# Substitutions in a minibinder against a bacterial NIPSNAP family protein

The target is a bacterial NIPSNAP family containing protein.

Target sequence: MYQLRIYKVNPEKREAFHDRFKNHAMRIMQKYEFSMVAMWESFTEHDLEFIYILDWPDIETMKIQWEAFLADQEWIDIKKKMDLDIGEPVLQVTDRILNPIEYSPISTIQVP

Starting binder: SITVPELIEEWAKIVRANVAVQEPESLKETGMEELERMIEENGLSPEDRAEALAEGRLALRIILH

Co-folded model of the target and the binder:
């Protein structure tokens, strides 16, 4: 199963968001066995969005590993420091569970 | 009797357990509703209630982002 995450990001804090994600979030997610499929950025007139897809074996594993990731003290400290220094760059989070559709050109994703 | 930090940690565990299965904007609302319920159940003083609500709003921002 796949998990779609959409962050609405404050454009004034774009660099800080990407620095935090690439230098910290990715590494800590790997510690908790997150399987990152892909990441994208989307700009509209009013919105900057960061979009990523995770691959999970099942919903139980997703719950356990998300809980562990969010309880990680290093991750908590990193988010607290950024919030104090410049304010939290993520304004809103959207989360959706995606199930493969058989007739899709890519119905399952293999990460090498 | 429970301290404010202890109440917030127990509550934060509940919020974290729901991040992956509940819409984030809904979790903001239900998270604060649960915190208010826990405050009432534990009979916090008015000062401790105000502190717990302020700490809860901060913790939600950290957890959800």

All structures and changes in binding described here are predictions, not measurements.

## Step 1: H65Y

What happens when the binder's last residue becomes tyrosine?

Result: H65Y is predicted to strengthen binding. His65 lies against the target's Glu88 and Val90. Tyr65 keeps both contacts, extends to strand residues Leu91, Gln92 and Val93, and makes a hydrogen bond with Lys79 involving the backbone. Binder Ile62 also gains contact with target Ile76. The larger ring probably covers this partly nonpolar surface better. This design becomes the parent, the basis for further substitutions.

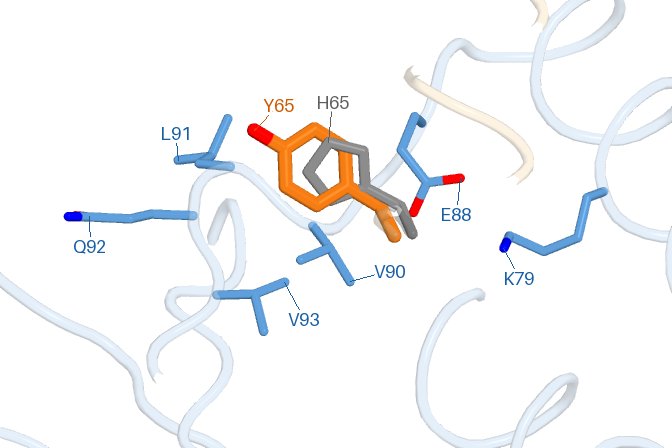
H65Y, with the old side chain in gray, the new in orange, and target Lys79, Glu88 and Val90 to Val93 in blue. Each close-up shows one of several predicted models, with close polar atoms joined by dashes; only those that persist from model to model count as bonds in the text.

## Step 2: E25K

How does a charge reversal in the binder's second helix affect binding?

Result: E25K is expected to reduce affinity sharply. Glu25 only grazes target Gln92, yet with lysine no reliable complex is modelled. Altered electrostatics may be responsible, but that faint contact does not explain the loss. Glu25 stays.

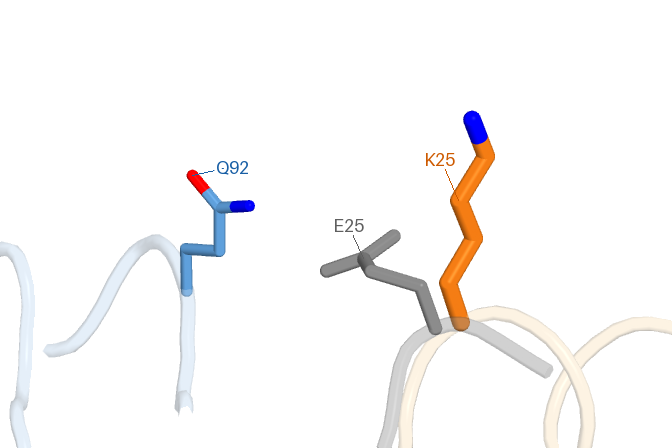
E25K beside target Gln92.

## Step 3: L64K

What does lysine do at the end of the third helix?

Result: Binding is predicted to weaken greatly with L64K. Leu64 brushes the target's Arg5 and Val93, while the lysine variant has no dependable placement. A positive charge may be unwelcome near Arg5, or leucine may support the binder's own fold. The parent is kept.

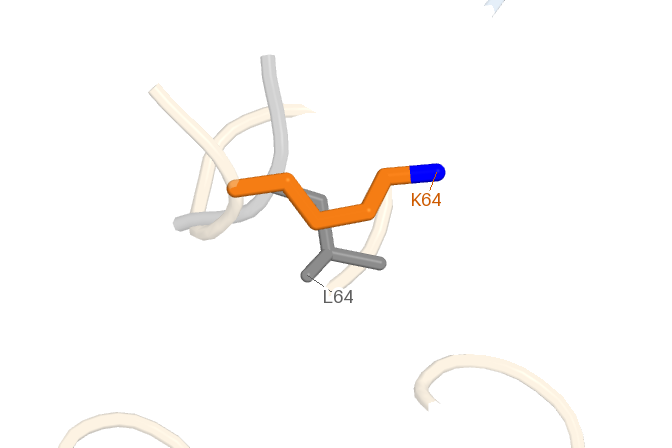
L64K, with no target residue close enough to draw.

## Step 4: Q22S

What follows from a smaller polar residue in the loop after the first helix?

Result: Q22S is expected to enhance affinity. Neither residue touches the target consistently, so contacts do not account for the gain. Serine might favor a loop shape that positions its neighbors well. Ser22 joins Tyr65 in the parent.

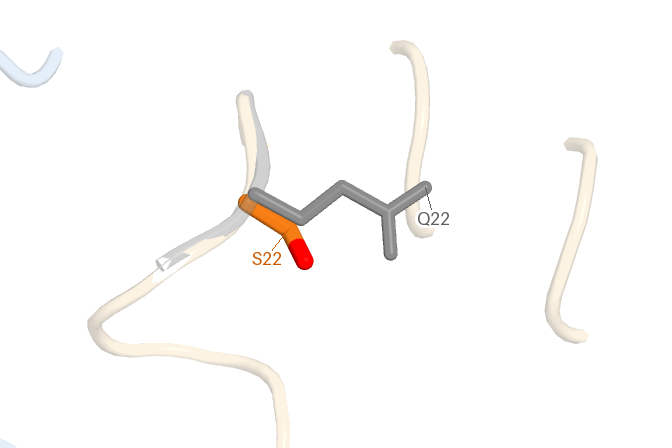
Q22S, with no target residue within drawing range.

## Step 5: R16A

How does the design respond to alanine at position 16 of the first helix?

Result: R16A is predicted to weaken binding severely. Arg16 rests against Leu70 and Ala71 on a target helix, and without it the binder cannot be placed with confidence. Arginine's long hydrocarbon stem can cover nonpolar surface that alanine's methyl group probably cannot reach. Arg16 is retained.

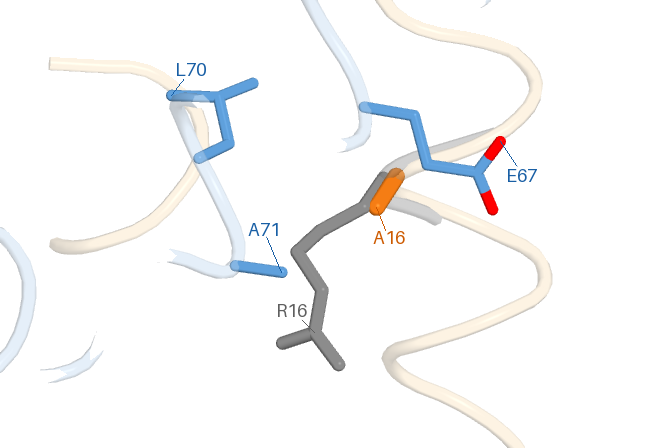
R16A near target Glu67, Leu70 and Ala71.

## Step 6: R16T and Y65I

What is the effect of two beta-branched residues, one in the first helix and one at the chain's end?

Result: Together, R16T and Y65I are expected to reduce affinity greatly. No reliable complex emerges. The pair replaces both the arginine lying on target Leu70 and Ala71 and the ring spanning target Glu88 to Val93. Shorter side chains may serve either patch poorly, but this step cannot separate them. Neither is kept.

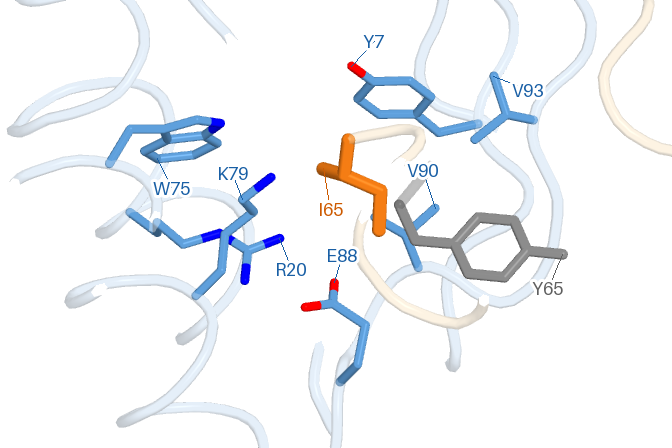
Y65I among target Tyr7, Arg20, Trp75, Lys79, Glu88, Val90 and Val93.

## Step 7: S26E

How does an added negative charge in the second helix fare?

Result: S26E leaves predicted affinity about the same. Neither serine nor glutamate has a lasting target contact, which suggests a position with room for different polar residues. The parent keeps Ser26.

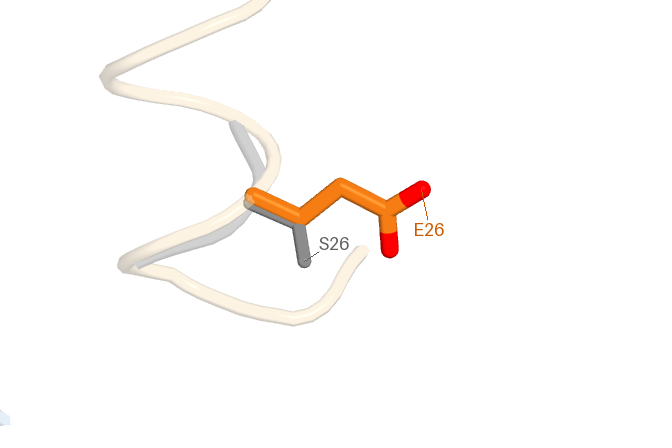
S26E, with no target residue near enough to show.

## Step 8: R61K

What happens when one basic residue replaces another in the third helix?

Result: Binding is predicted to be essentially unchanged by R61K. Lys61 preserves arginine's salt bridge to target Asp83 and also packs against that residue. A separate bridge, from binder Glu23 to target Arg96, disappears with no evident net cost. Either long, positive side chain seems to suit Asp83, and Arg61 stays.

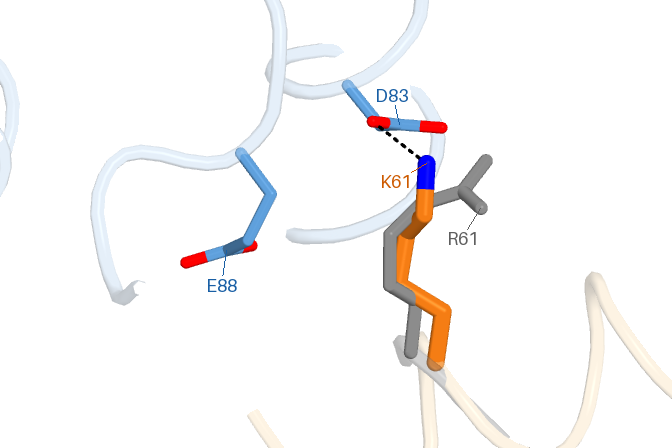
R61K with target Asp83 and Glu88.

## Step 9: W11F and G31A

What comes of a smaller ring in the first helix and an added methyl group in the second?

Result: W11F with G31A is expected to enhance affinity. Neither position contacts the target steadily, before or after, but binder Arg61 now packs against target Glu88. Alanine favors helices more than glycine does, and phenylalanine may fit the binder's interior differently, so the benefit could come through the fold. Neither can be credited alone, and both enter the parent.

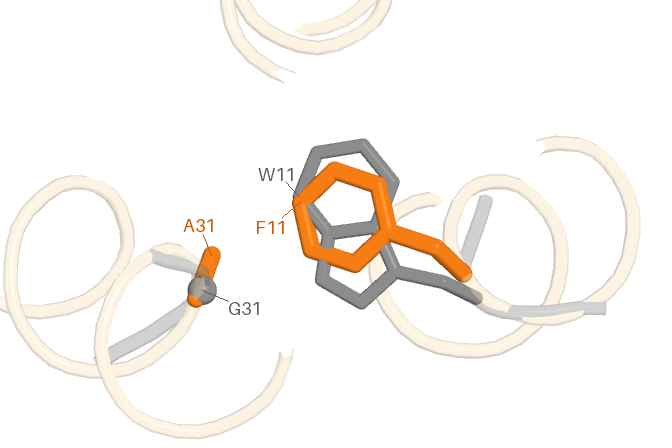
W11F and G31A, with no target residue close enough to draw.

## Step 10: R16L

What does a purely hydrophobic side chain do at position 16?

Result: A large reduction in affinity is expected from R16L. Leu16 still packs on target Leu70 and Ala71, but binder Ala20 loses target Met62 and Trp66, and Tyr65 loses its hydrogen bond with Lys79. Binder Glu25 gains contact with Gln92 and a hydrogen bond to the backbone of Val93, and Tyr65 bonds to the backbone of Leu91, evidently without compensating.

The binder appears to shift. Since alanine also fares poorly, arginine's length or charge probably matters beyond simple packing. The parent stands.

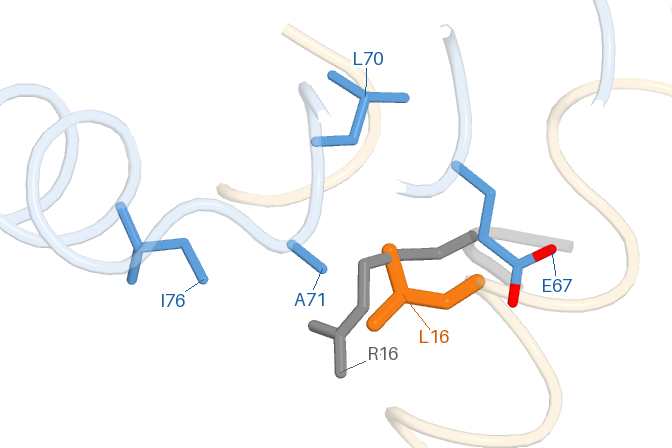
R16L near target Glu67, Leu70, Ala71 and Ile76.

## Step 11: L58V

How does shortening a nonpolar residue in the third helix affect the design?

Result: L58V is expected to have little effect on affinity. Both side chains only skim target Asp83, while binder Ile62 trades contact with target Ile76 for Asp83. Position 58 seems peripheral enough to accept the smaller residue. Leu58 remains.

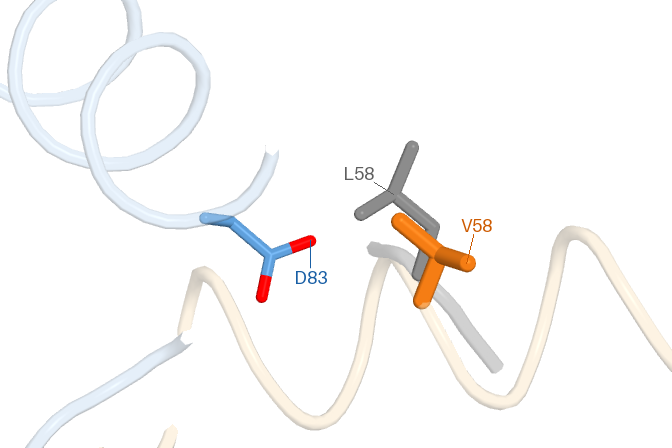
L58V beside target Asp83.

## Step 12: L58G, R61L and Y65R

What happens when glycine, leucine and arginine enter the binder's final stretch together?

Result: L58G, R61L and Y65R are jointly predicted to weaken binding substantially. Gly58 and Leu61 have no steady target contacts, so the salt bridge to Asp83 is gone. Arg65 packs on target Glu88, Val90 and Leu91 and hydrogen-bonds to the backbones of the last two, but lacks tyrosine's contacts with Lys79, Gln92 and Val93. Binder Ile62 also leaves Ile76.

Glycine may loosen the helix too, and the loss cannot be assigned to one substitution. All three are dropped.

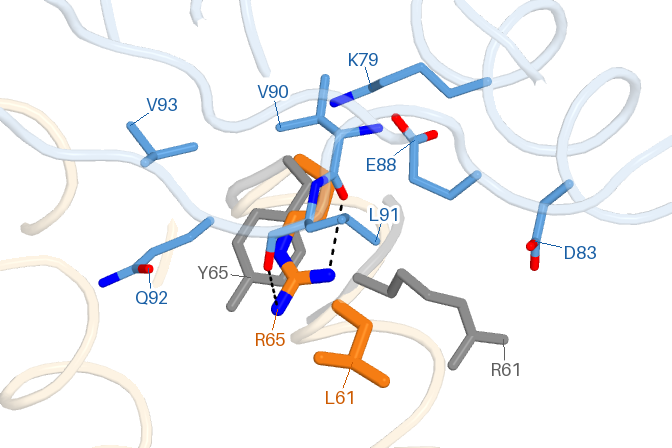
Y65R and R61L with target Lys79, Asp83, Glu88 and Val90 to Val93.

## Step 13: A20E

What is the effect of an acidic residue just after the first helix?

Result: A20E is expected to reduce affinity considerably. Ala20 nestles against the target's Met62, Lys63 and Trp66. Glu20 keeps the first two and forms a salt bridge with Lys63, but loses Trp66. Binder Val21 also parts from Lys63, and Pro24 from Asp95. A larger, charged group probably fits this mostly nonpolar spot badly enough to outweigh the new ion pair. Ala20 is kept.

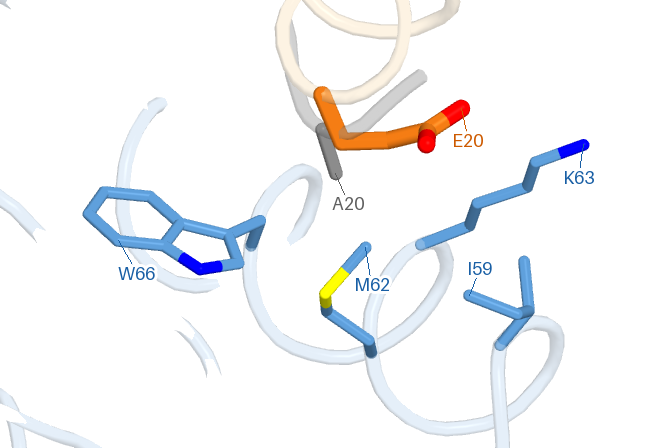
A20E among target Ile59, Met62, Lys63 and Trp66.

## Step 14: R61M, L64T and Y65F

How do methionine, threonine and phenylalanine fare together near the chain's end?

Result: Binding is predicted to weaken drastically with R61M, L64T and Y65F, and no trustworthy complex is obtained. Met61 lacks the charge that pairs with target Asp83, Thr64 replaces a leucine that grazes Val93, and Phe65 keeps the ring without its hydroxyl. Any of these could contribute, so this step does not show that the hydroxyl is needed. The parent is unchanged.

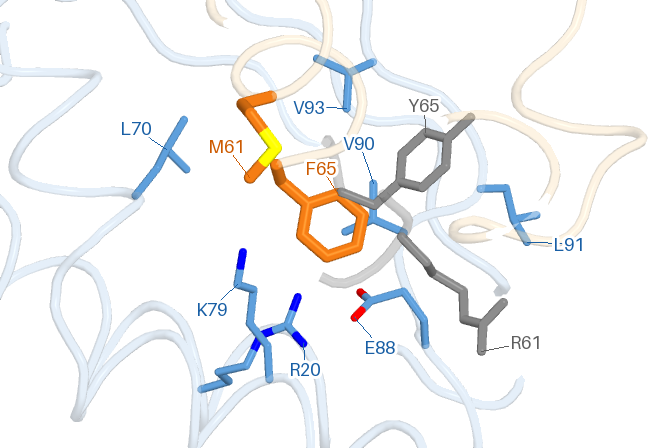
Y65F and R61M with target Arg20, Leu70, Lys79, Glu88, Val90, Leu91 and Val93.

## Step 15: R61H

What does histidine do at position 61?

Result: R61H is predicted to weaken binding markedly. His61 still packs on target Glu88, but a hydrogen bond replaces the salt bridge to Asp83. Binder Ile62 loses Ile76, and Tyr65 loses its bond with Lys79. Histidine is shorter and usually uncharged, so its contrast with lysine suggests a need for reach and positive charge. Arg61 stays.

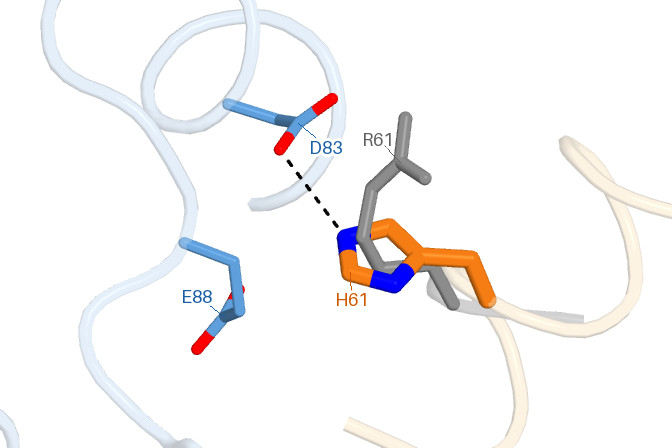
R61H with target Asp83 and Glu88.

## Step 16: Y65I

How does isoleucine at the last position fare by itself?

Result: Y65I alone is expected to reduce affinity steeply. Ile65 retains target Glu88 and Val90 but gives up Gln92, Val93 and the hydrogen bond with Lys79, while binder Ile62 loses Ile76. Hydrophobicity alone seems insufficient, since neither isoleucine nor the original histidine spans the strand as tyrosine does. Tyr65 is retained.

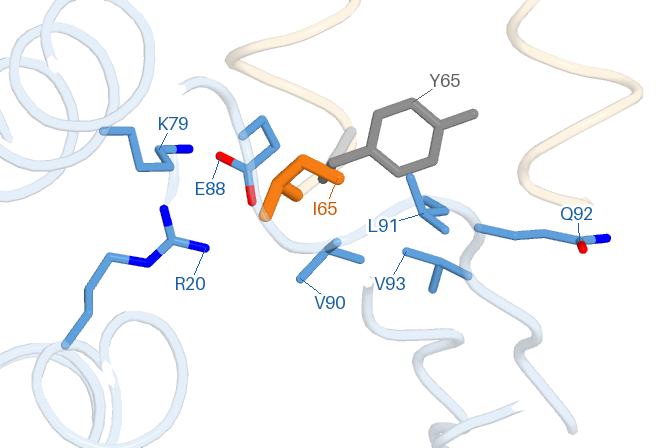
Y65I among target Arg20, Lys79, Glu88 and Val90 to Val93.

## Step 17: V21I, S26E and L44F

What follows from enlarging two nonpolar loop residues and adding glutamate to the second helix?

Result: The combination of V21I, S26E and L44F is predicted to strengthen binding. Ile21 packs on target Lys63 as valine does, and positions 26 and 44 still make no steady target contact. Binder Pro24 gains Thr94, while Ala20 loses Lys63. Isoleucine might cover lysine's hydrocarbon stem better, and phenylalanine might steady the fold. S26E alone is neutral in an earlier parent, but no substitution here can be singled out. All three are kept.

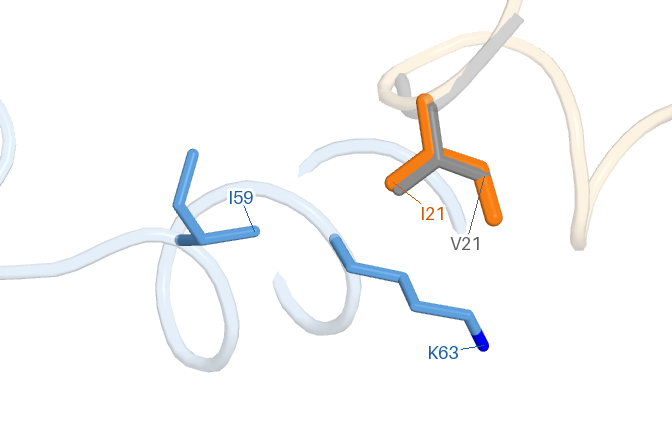
V21I near target Ile59 and Lys63.

## The final design

The design from step 17 is the best overall, carrying W11F, V21I, Q22S, S26E, G31A, L44F and H65Y. Its interface is modelled with confidence, and it is expected to bind far more strongly than the starting design.

Final binder: SITVPELIEEFAKIVRANVAISEPEELKETAMEELERMIEENGFSPEDRAEALAEGRLALRIILY

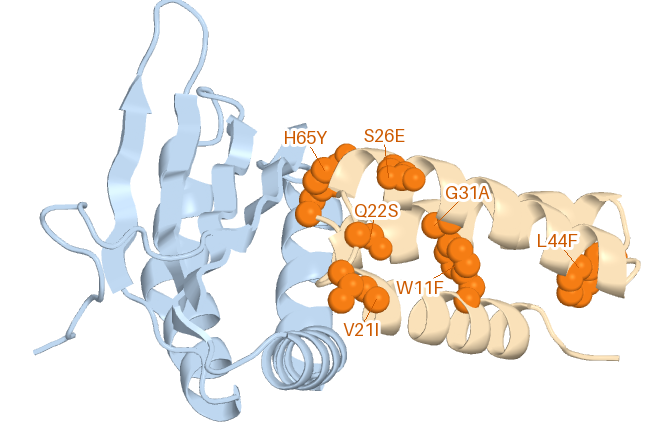
The final complex, with the target pale blue, the binder pale orange, and side chains that differ from the start as orange spheres.

## What this target wants from a binder

Along the target helix running from Met62 to Ala71, the predictions favor arginine at binder position 16 over Leu70 and Ala71, a small residue at 20 against Met62 and Trp66, and a branched nonpolar residue at 21 on Lys63. Binder Val19 on Leu70, Pro24 on Val93 to Asp95, and Ile62 on Ile76, Lys79 and Lys80 also carry the interface, though none is varied here.

Near the binder's end, the predictions favor a long, positive side chain at 61 to pair with target Asp83, and tyrosine at 65 to span Glu88 and Val90 to Val93. Positions 26 and 58 tolerate the single substitutions tried, and residues without target contacts can still improve predicted binding.

The predictions argue against alanine or leucine at 16, glutamate at 20, lysine at 25 or 64, histidine at 61 and isoleucine at 65. They favor preserving the existing fit over gaining a salt bridge or hydrogen bond at its expense.